# Fitting a nanobody to ribosomal protein bL21

How does a binder grip a surface where greasy side chains lie among polar groups and exposed backbone? It has to cover the first without leaving the others short of hydrogen-bond partners. That is the problem posed by this site on large ribosomal subunit protein bL21, from Pectobacterium carotovorum subsp. carotovorum. All structures and binding outcomes here are computed rather than measured.

Target sequence: MYAVFQSGGKQHRVSEGQTVRLEKLDIATGEAVEFDQVLMVANGEEIKIGVPFVDGGKIKAEVVAHGRGEKVKIVKFRRRKHYRKQAGHRQWFTDVKITGISA

Starting nanobody: EVQLVESGGGLVQPGGSLRLSCAASGRIDDDYTMGWFRQAPGKGRELVASIWSEIGITYYPDSVEGRFTISRDNAKRMVYLQMNSLRAEDTAVYYCAAFVRISPSTSKSYWGQGTQVTVSS

Here is the predicted structure of the unmutated complex.
């Protein structure tokens, strides 16, 4: 069983028990969160597609971590290198564990 | 009361392209959701592209992202699936589906008959 839901302007395919990285949510670690912008739910061959969202569709999750993604540094390396040069931008994220899918 | 007819399937070599078409007839509002699904022998049906026209969103699973493109021509009541860089694992029967709101709390699905796509050397 899997679902596709929208969070932070992005779509995520998830199954129960999966940890997924989302755009930052303002919800404390350890707290439950529900997502109702569920675009589809698939349970074997039984597929529910939203118009635009699945009626009664919910993704239940628990916030497991917050953080800031690390961008690959572009460092011009010479025979020696002793200073740091900041490069790129990092995006904040929230990891959630999917605890339930219902529709 | 909605009928869907797929076309454009066939035999193609790996790396090739196909464009599937889905003609819709009957009463369909402009805010419906369309999807392309596929089913390979011995496997379950899987979504490969969908378009939620009401909110302007498309979705593709990782297996086809960057290779497949869904598009819609409302004037012709057509939905297309452009499939590029085809691989052997894309071999399946492809189905067009429409999901239509029939009341504030109820939607209904309509499915085409399927069109075979075979990717083989």
């Amino acid at each position: 069983m899997y679902a596709v839901f929208q969070s932070g302007g992005k779509q995520h395919r998830v199954s129960e028990g999966q940890t997924v990285r989302l755009e930052k949510l303002d919800i404390a670690t350890g707290e439950a969160v529900e997502f109702d912008q569920v675009l589809m739910v698939a349970n074997g061959e039984e597929i529910k597609i939203g118009v635009p969202f699945v009626d009664g569709g919910k993704i239940k999750a628990e916030v497991v971590a917050h953080g800031r993604g690390e961008k690959v540094k572009i460092v011009k390396f010479r025979r020696r290198k002793h200073y740091r040069k900041q490069a790129g931008h990092r995006q904040w994220f929230t990891d959630v564990k999917i605890t339930g899918i219902s529709a | 009361e909605v009928q869907l007819v797929e076309s454009g399937g066939g035999l193609v070599q790996p790396g090739g392209s196909l464009r599937l078409s889905c003609a819709a007839s009957g009463r369909i509002d402009d805010d419906y959701t369309m999807g392309w699904f596929r089913q390979a022998p011995g496997k379950g049906r899987e979504l490969v592209a969908s378009i939620w026209s009401e909110i302007g969103i498309t979705y593709y699973p990782d297996s086809v992202e960057g290779r497949f493109t869904i598009s819609r021509d409302n004037a012709k009541r057509m939905v297309y699936l452009q499939m590029n860089s085809l691989r052997a694992e894309d071999t399946a029967v492809y189905y067009c589906a429409a999901f239509v709101r029939i009341s504030p709390s109820t939607s209904k699905s309509y499915w085409g008959q399927g069109t075979q796509v075979t990717v083989s050397s």

Numbering runs sequentially along each chain, without antibody conventions. Every substitution is in the nanobody, and each design is built on and compared with the running best.

## 1. What do a charge reversal and a missing hydroxyl do?

D31R in CDR1 and Y59F in CDR2 are together predicted to be tolerated. Position 31 only grazes the target's Val51 with either charge. Phe59 keeps tyrosine's contact with target Val4 and adds Arg13 and Met40, while the binder's Glu54 loses target Pro52. With no net gain, the starting design stays.

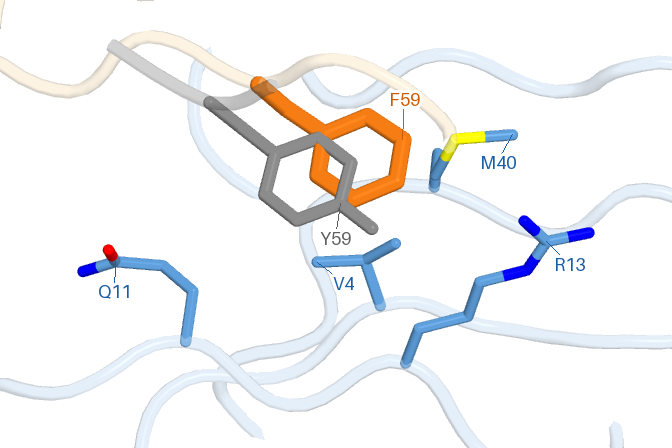
Y59F beside target Val4, Gln11, Arg13 and Met40, with the old side chain gray, the new one orange and target residues blue. In every panel, a dashed line is a polar contact in that particular model; some don't hold up in repeat predictions, and the text doesn't count them.

## 2. What about a shorter branch and an added acid?

Combining I57V in CDR2 with T106E in CDR3 is expected to enhance affinity. Valine meets the target's Gln11 as isoleucine did, and position 106 still just skims target Asp55. These contacts do not explain the gain, but both substitutions enter the running best.

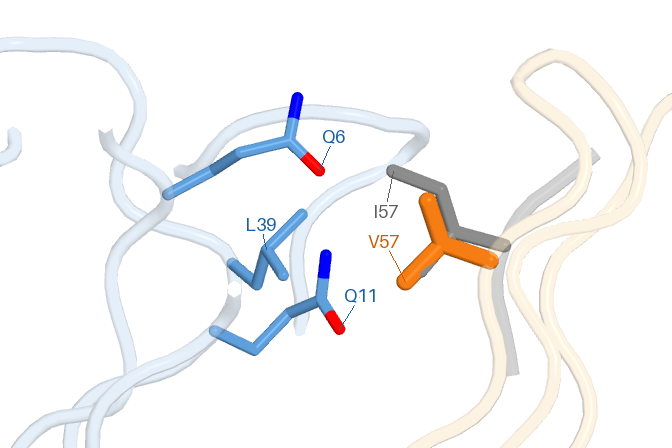
I57V with target Gln6, Gln11 and Leu39.

## 3. What happens when CDR3 gives up two serines?

S105G with S107I is predicted to be advantageous, and both are carried forward. Ser107 only brushed the target's Ile49 and Val51, whereas Ile107 rests against Gly50 and Val51, plausibly a better nonpolar match. Position 105 remains marginal to target Asp55, and the binder's Arg101 gains a hydrogen bond to the backbone of target Phe53. Neither substitution can be credited alone.

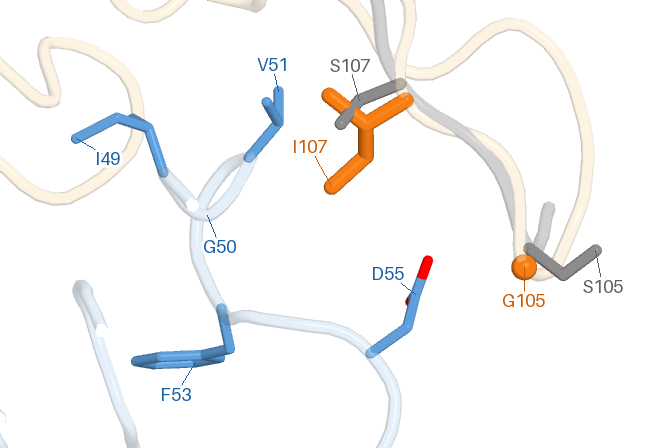
S107I and S105G with target Ile49, Gly50, Val51, Phe53 and Asp55.

## 4. How do more polar side chains fare at 55 and 105?

I55S in CDR2 plus G105E in CDR3 is expected to reduce affinity. The binder's Ile55 lay against the target's Pro52 and Phe53, but serine makes no lasting contact. Glu105 hardly reaches target Asp55, though it brings a like charge nearby. Either could be responsible, and both are dropped.

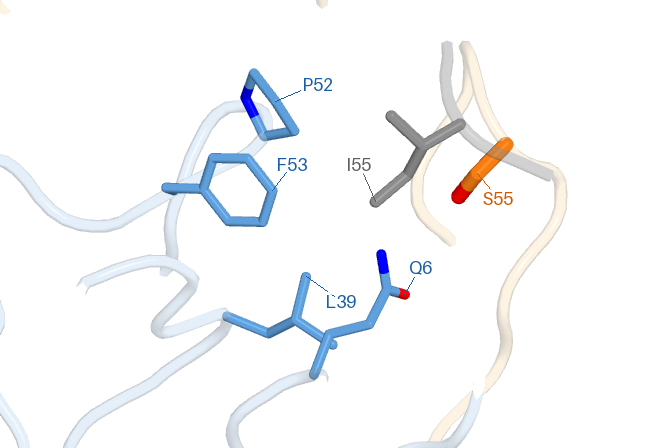
I55S with target Gln6, Leu39, Pro52 and Phe53.

## 5. Does a hydroxyl matter at 99?

F99Y in CDR3 leaves predicted affinity about the same. Either ring leans on the target's Ile49. The binder's Trp52 picks up target Met40, Ile49 and a hydrogen bond to the Leu39 backbone, to no evident benefit, so Phe99 stays.

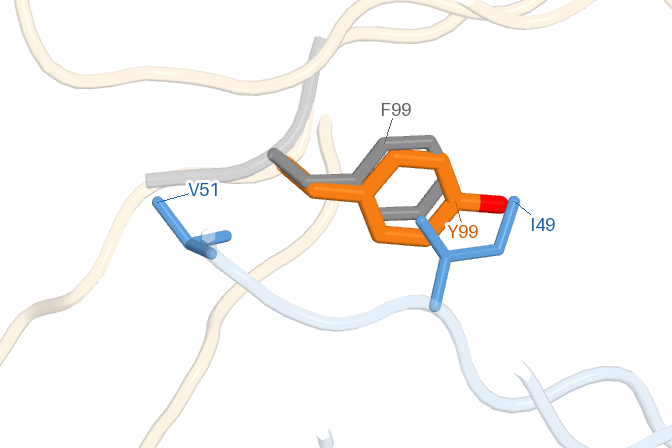
F99Y with target Ile49 and Val51.

## 6. What if isoleucine returns and arginine becomes methionine?

V57I with R101M is predicted to be severely damaging. Ile57 keeps the target's Gln11 and adds Gln6. Arg101, however, had a salt bridge to target Asp55 and hydrogen bonds to the backbone of Val51 and Phe53, all lost with the uncharged methionine. That is the likelier cause, though the pair does not isolate it. Neither is kept.

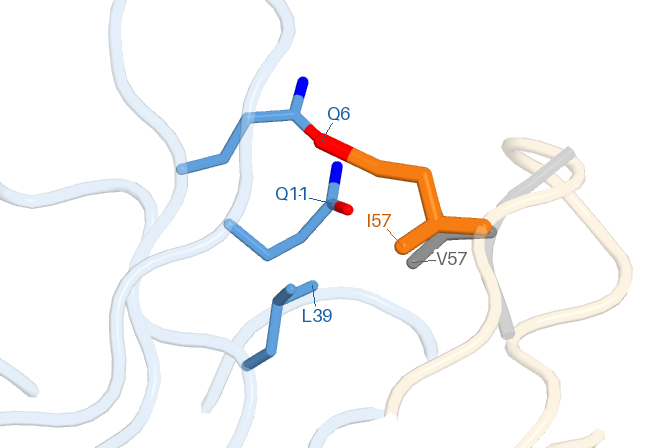
V57I with target Gln6, Gln11 and Leu39.

## 7. What does proline do in CDR1?

T33P is expected to reduce affinity, so threonine remains. Thr33 touched the target's Ile49 and hydrogen-bonded to the Gly50 backbone, while proline, with no donor to offer, contacts Val51 instead. The disturbance seems to spread, as the binder's Arg101 loses its bond to target Phe53 and Ile107 slips off Gly50.

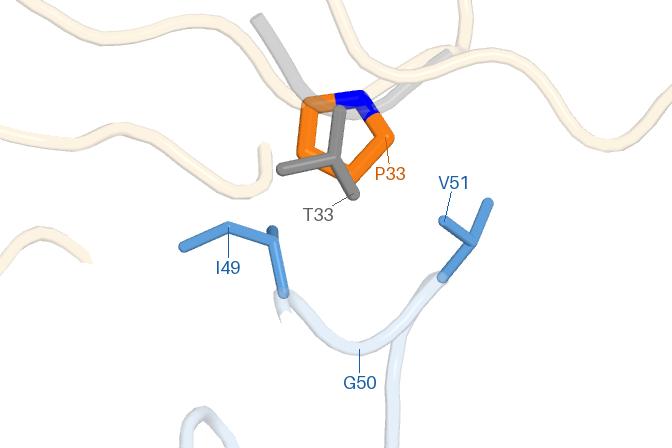
T33P with target Ile49, Gly50 and Val51.

## 8. How does a ring fare at 57?

On its own, V57F is predicted to be advantageous. Valine reached only the target's Gln11, but phenylalanine also covers Val4 and Leu39, probably burying more nonpolar surface. The binder's Tyr59 gains a hydrogen bond to target Tyr2 and Ile55 shifts from Pro52 to Leu39, while framework Phe37 lets go of target Ile47 and Ile49. Phe57 joins the running best.

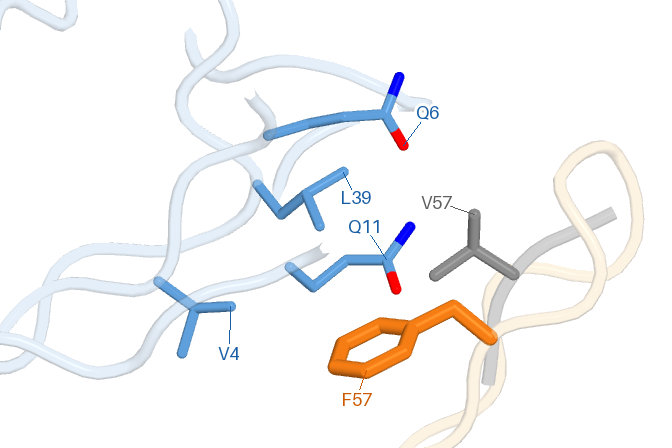
V57F with target Val4, Gln6, Gln11 and Leu39.

## 9. What if 59 has no side chain?

The model predicts Y59G to be damaging. By now Tyr59 hydrogen-bonds to the target's Tyr2 and Arg13 and nestles against both, along with Val4 and Met40. Glycine holds none of these. The binder's Tyr60 backbone and Glu65 engage Arg13 instead, apparently without making up the loss, and tyrosine stays.

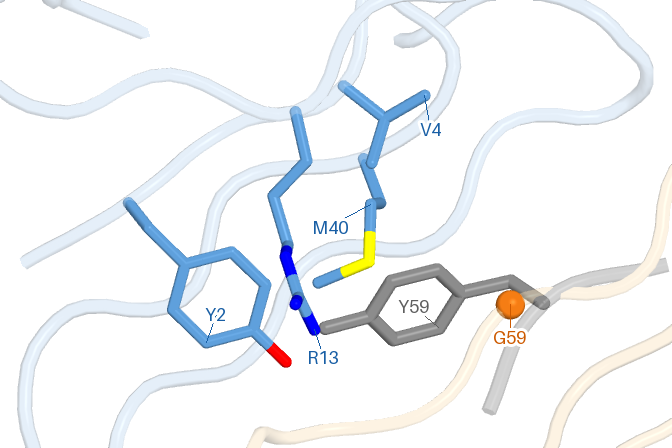
Y59G with target Tyr2, Val4, Arg13 and Met40.

## 10. Does the methyl group at 33 count?

T33S is predicted to be tolerated but is not adopted. Serine gives up the contact with the target's Ile49, which the binder's Trp52 picks up, and preserves the hydrogen bond to the Gly50 backbone. Set beside the proline result, this suggests the bond matters more than the methyl.

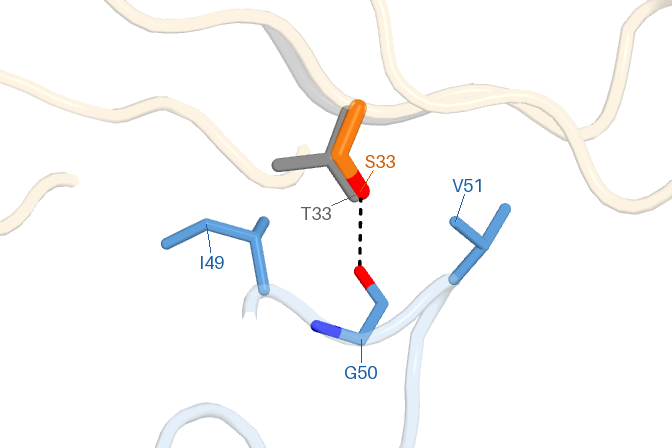
T33S with target Ile49, Gly50 and Val51.

## 11. How do proline and lysine fare in CDR3?

F99P with R101K is expected to reduce affinity sharply. Pro99 keeps the target's Ile49 and adds Val51. Lysine retains the Asp55 salt bridge but loses arginine's hydrogen bonds to the backbone of target Val51 and Phe53. Charge alone may be insufficient, although proline could also distort the loop. Both are discarded.

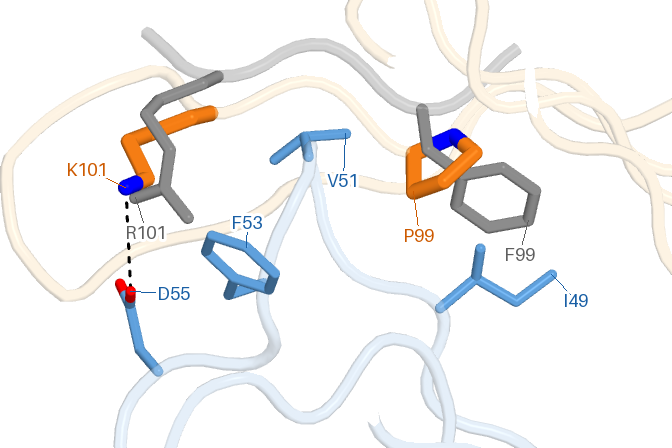
R101K and F99P with target Ile49, Val51, Phe53 and Asp55.

## 12. What comes of larger side chains at 57 and 105?

Together, F57W and G105R are predicted to be highly damaging, and the running best stands. Trp57 keeps the target's Val4, Gln11 and Leu39 and even hydrogen-bonds to Gln11, while Arg105 scarcely meets target Asp55. The contacts offer no explanation, though crowding or the loss of glycine's flexibility might contribute.

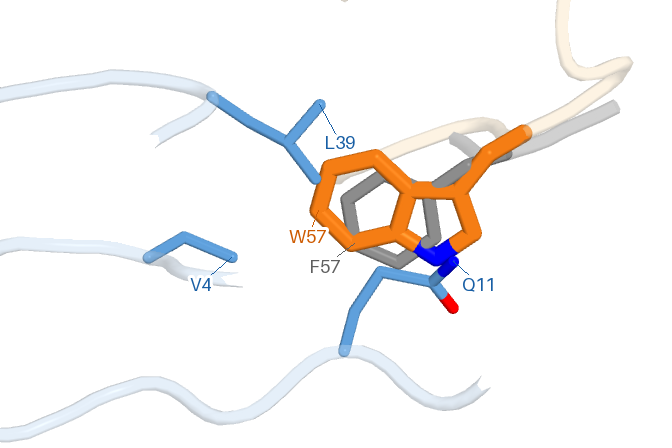
F57W with target Val4, Gln11 and Leu39.

## 13. Does ring size matter at 99?

F99W is expected to make little difference to affinity. The larger ring meets the target's Ile49, as phenylalanine does, and finds no new partner. Phe99 is retained.

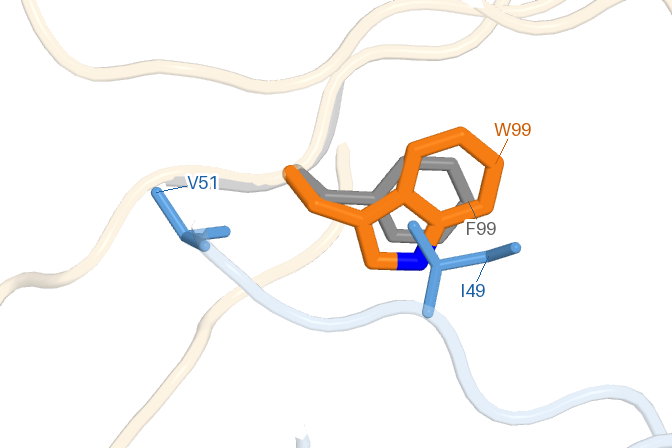
F99W with target Ile49 and Val51.

## 14. What does a branched side chain do at 59?

A large drop in affinity is predicted for Y59I, which is set aside. Isoleucine contacts the target's Val4, Leu39 and Met40 but abandons Tyr2 and Arg13. The binder's Trp52 also loses target Leu39, Met40 and its bond to the Gly50 backbone. This disruption of a neighbor may be why isoleucine costs more than glycine.

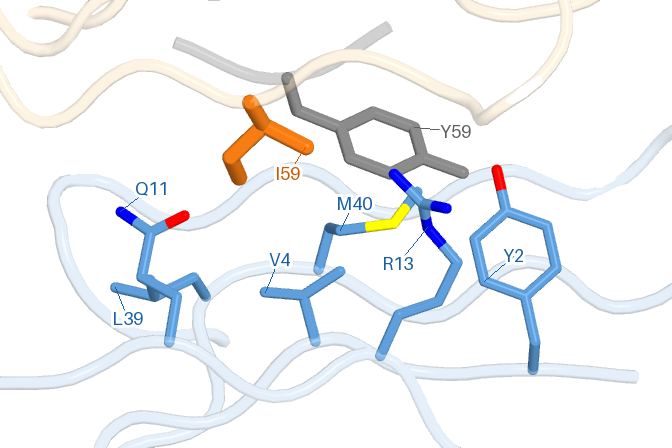
Y59I with target Tyr2, Val4, Gln11, Arg13, Leu39 and Met40.

## 15. What about aliphatic replacements at 52 and 100?

W52I in CDR2 with V100L in CDR3 is predicted to be very damaging. Ile52 touches the target's Leu39, Gly50 and Pro52, but loses Met40 and tryptophan's hydrogen bonds to the Gly50 and Pro52 backbone. Position 100 stays peripheral to target Val51, making the missing tryptophan the more probable cause. Neither substitution is carried forward.

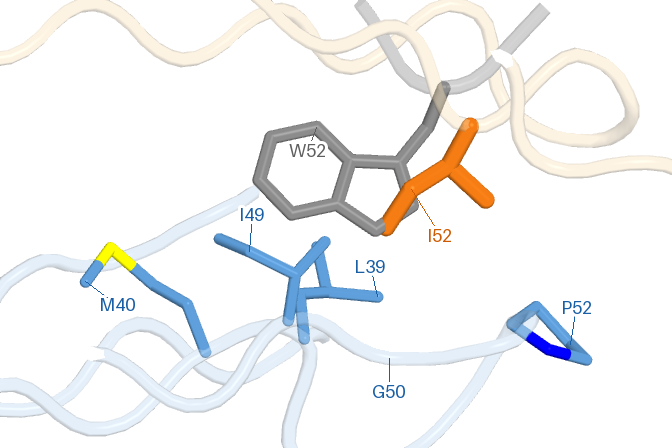
W52I with target Leu39, Met40, Ile49, Gly50 and Pro52.

## 16. What does a negative charge do at 99?

F99D is predicted to be tolerated, leaving the running best unchanged. Even aspartate stays in contact with the target's Ile49, and the binder's Phe37 regains target Ile47. A ring at 99 appears dispensable.

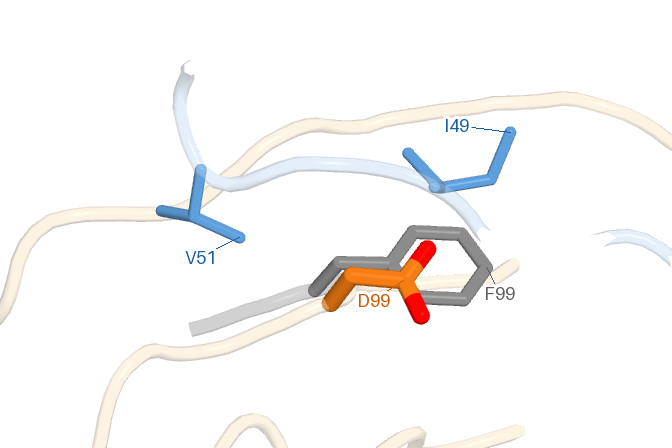
F99D with target Ile49 and Val51.

## What this target wants

The best overall is design 8, which differs from the start by I57F, S105G, T106E and S107I. It has a confidently modelled interface and is expected to bind far better than the starting nanobody.

Final sequence: EVQLVESGGGLVQPGGSLRLSCAASGRIDDDYTMGWFRQAPGKGRELVASIWSEIGFTYYPDSVEGRFTISRDNAKRMVYLQMNSLRAEDTAVYYCAAFVRISPGEIKSYWGQGTQVTVSS

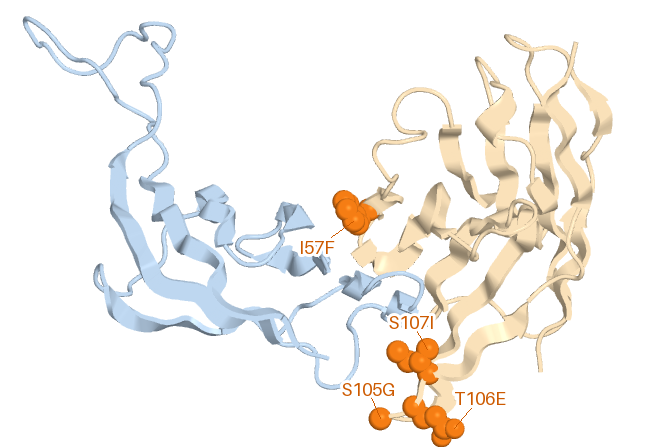
The final complex, with the target pale blue, the binder pale orange and side chains that differ from the start as orange spheres.

The predictions favor an aromatic CDR2 over the target's strands: Phe57 across Val4, Gln11 and Leu39, and Tyr59 reaching Tyr2 and Arg13. Phenylalanine was tolerated at 59 only in an early, paired test. Along the target's loop, they favor a small hydroxyl side chain at binder position 33 to bond with Gly50. Paired substitutions also point to Trp52 for backbone hydrogen bonds, Arg101 for both the backbone and target Asp55, and nonpolar side chains at binder positions 55 and 107.

Position 99 is permissive, accepting aromatics or aspartate. The predictions argue against proline at 33 and glycine or isoleucine at 59 and, less directly, against replacing Trp52 or Arg101, enlarging Phe57, or putting a charged residue in place of Gly105.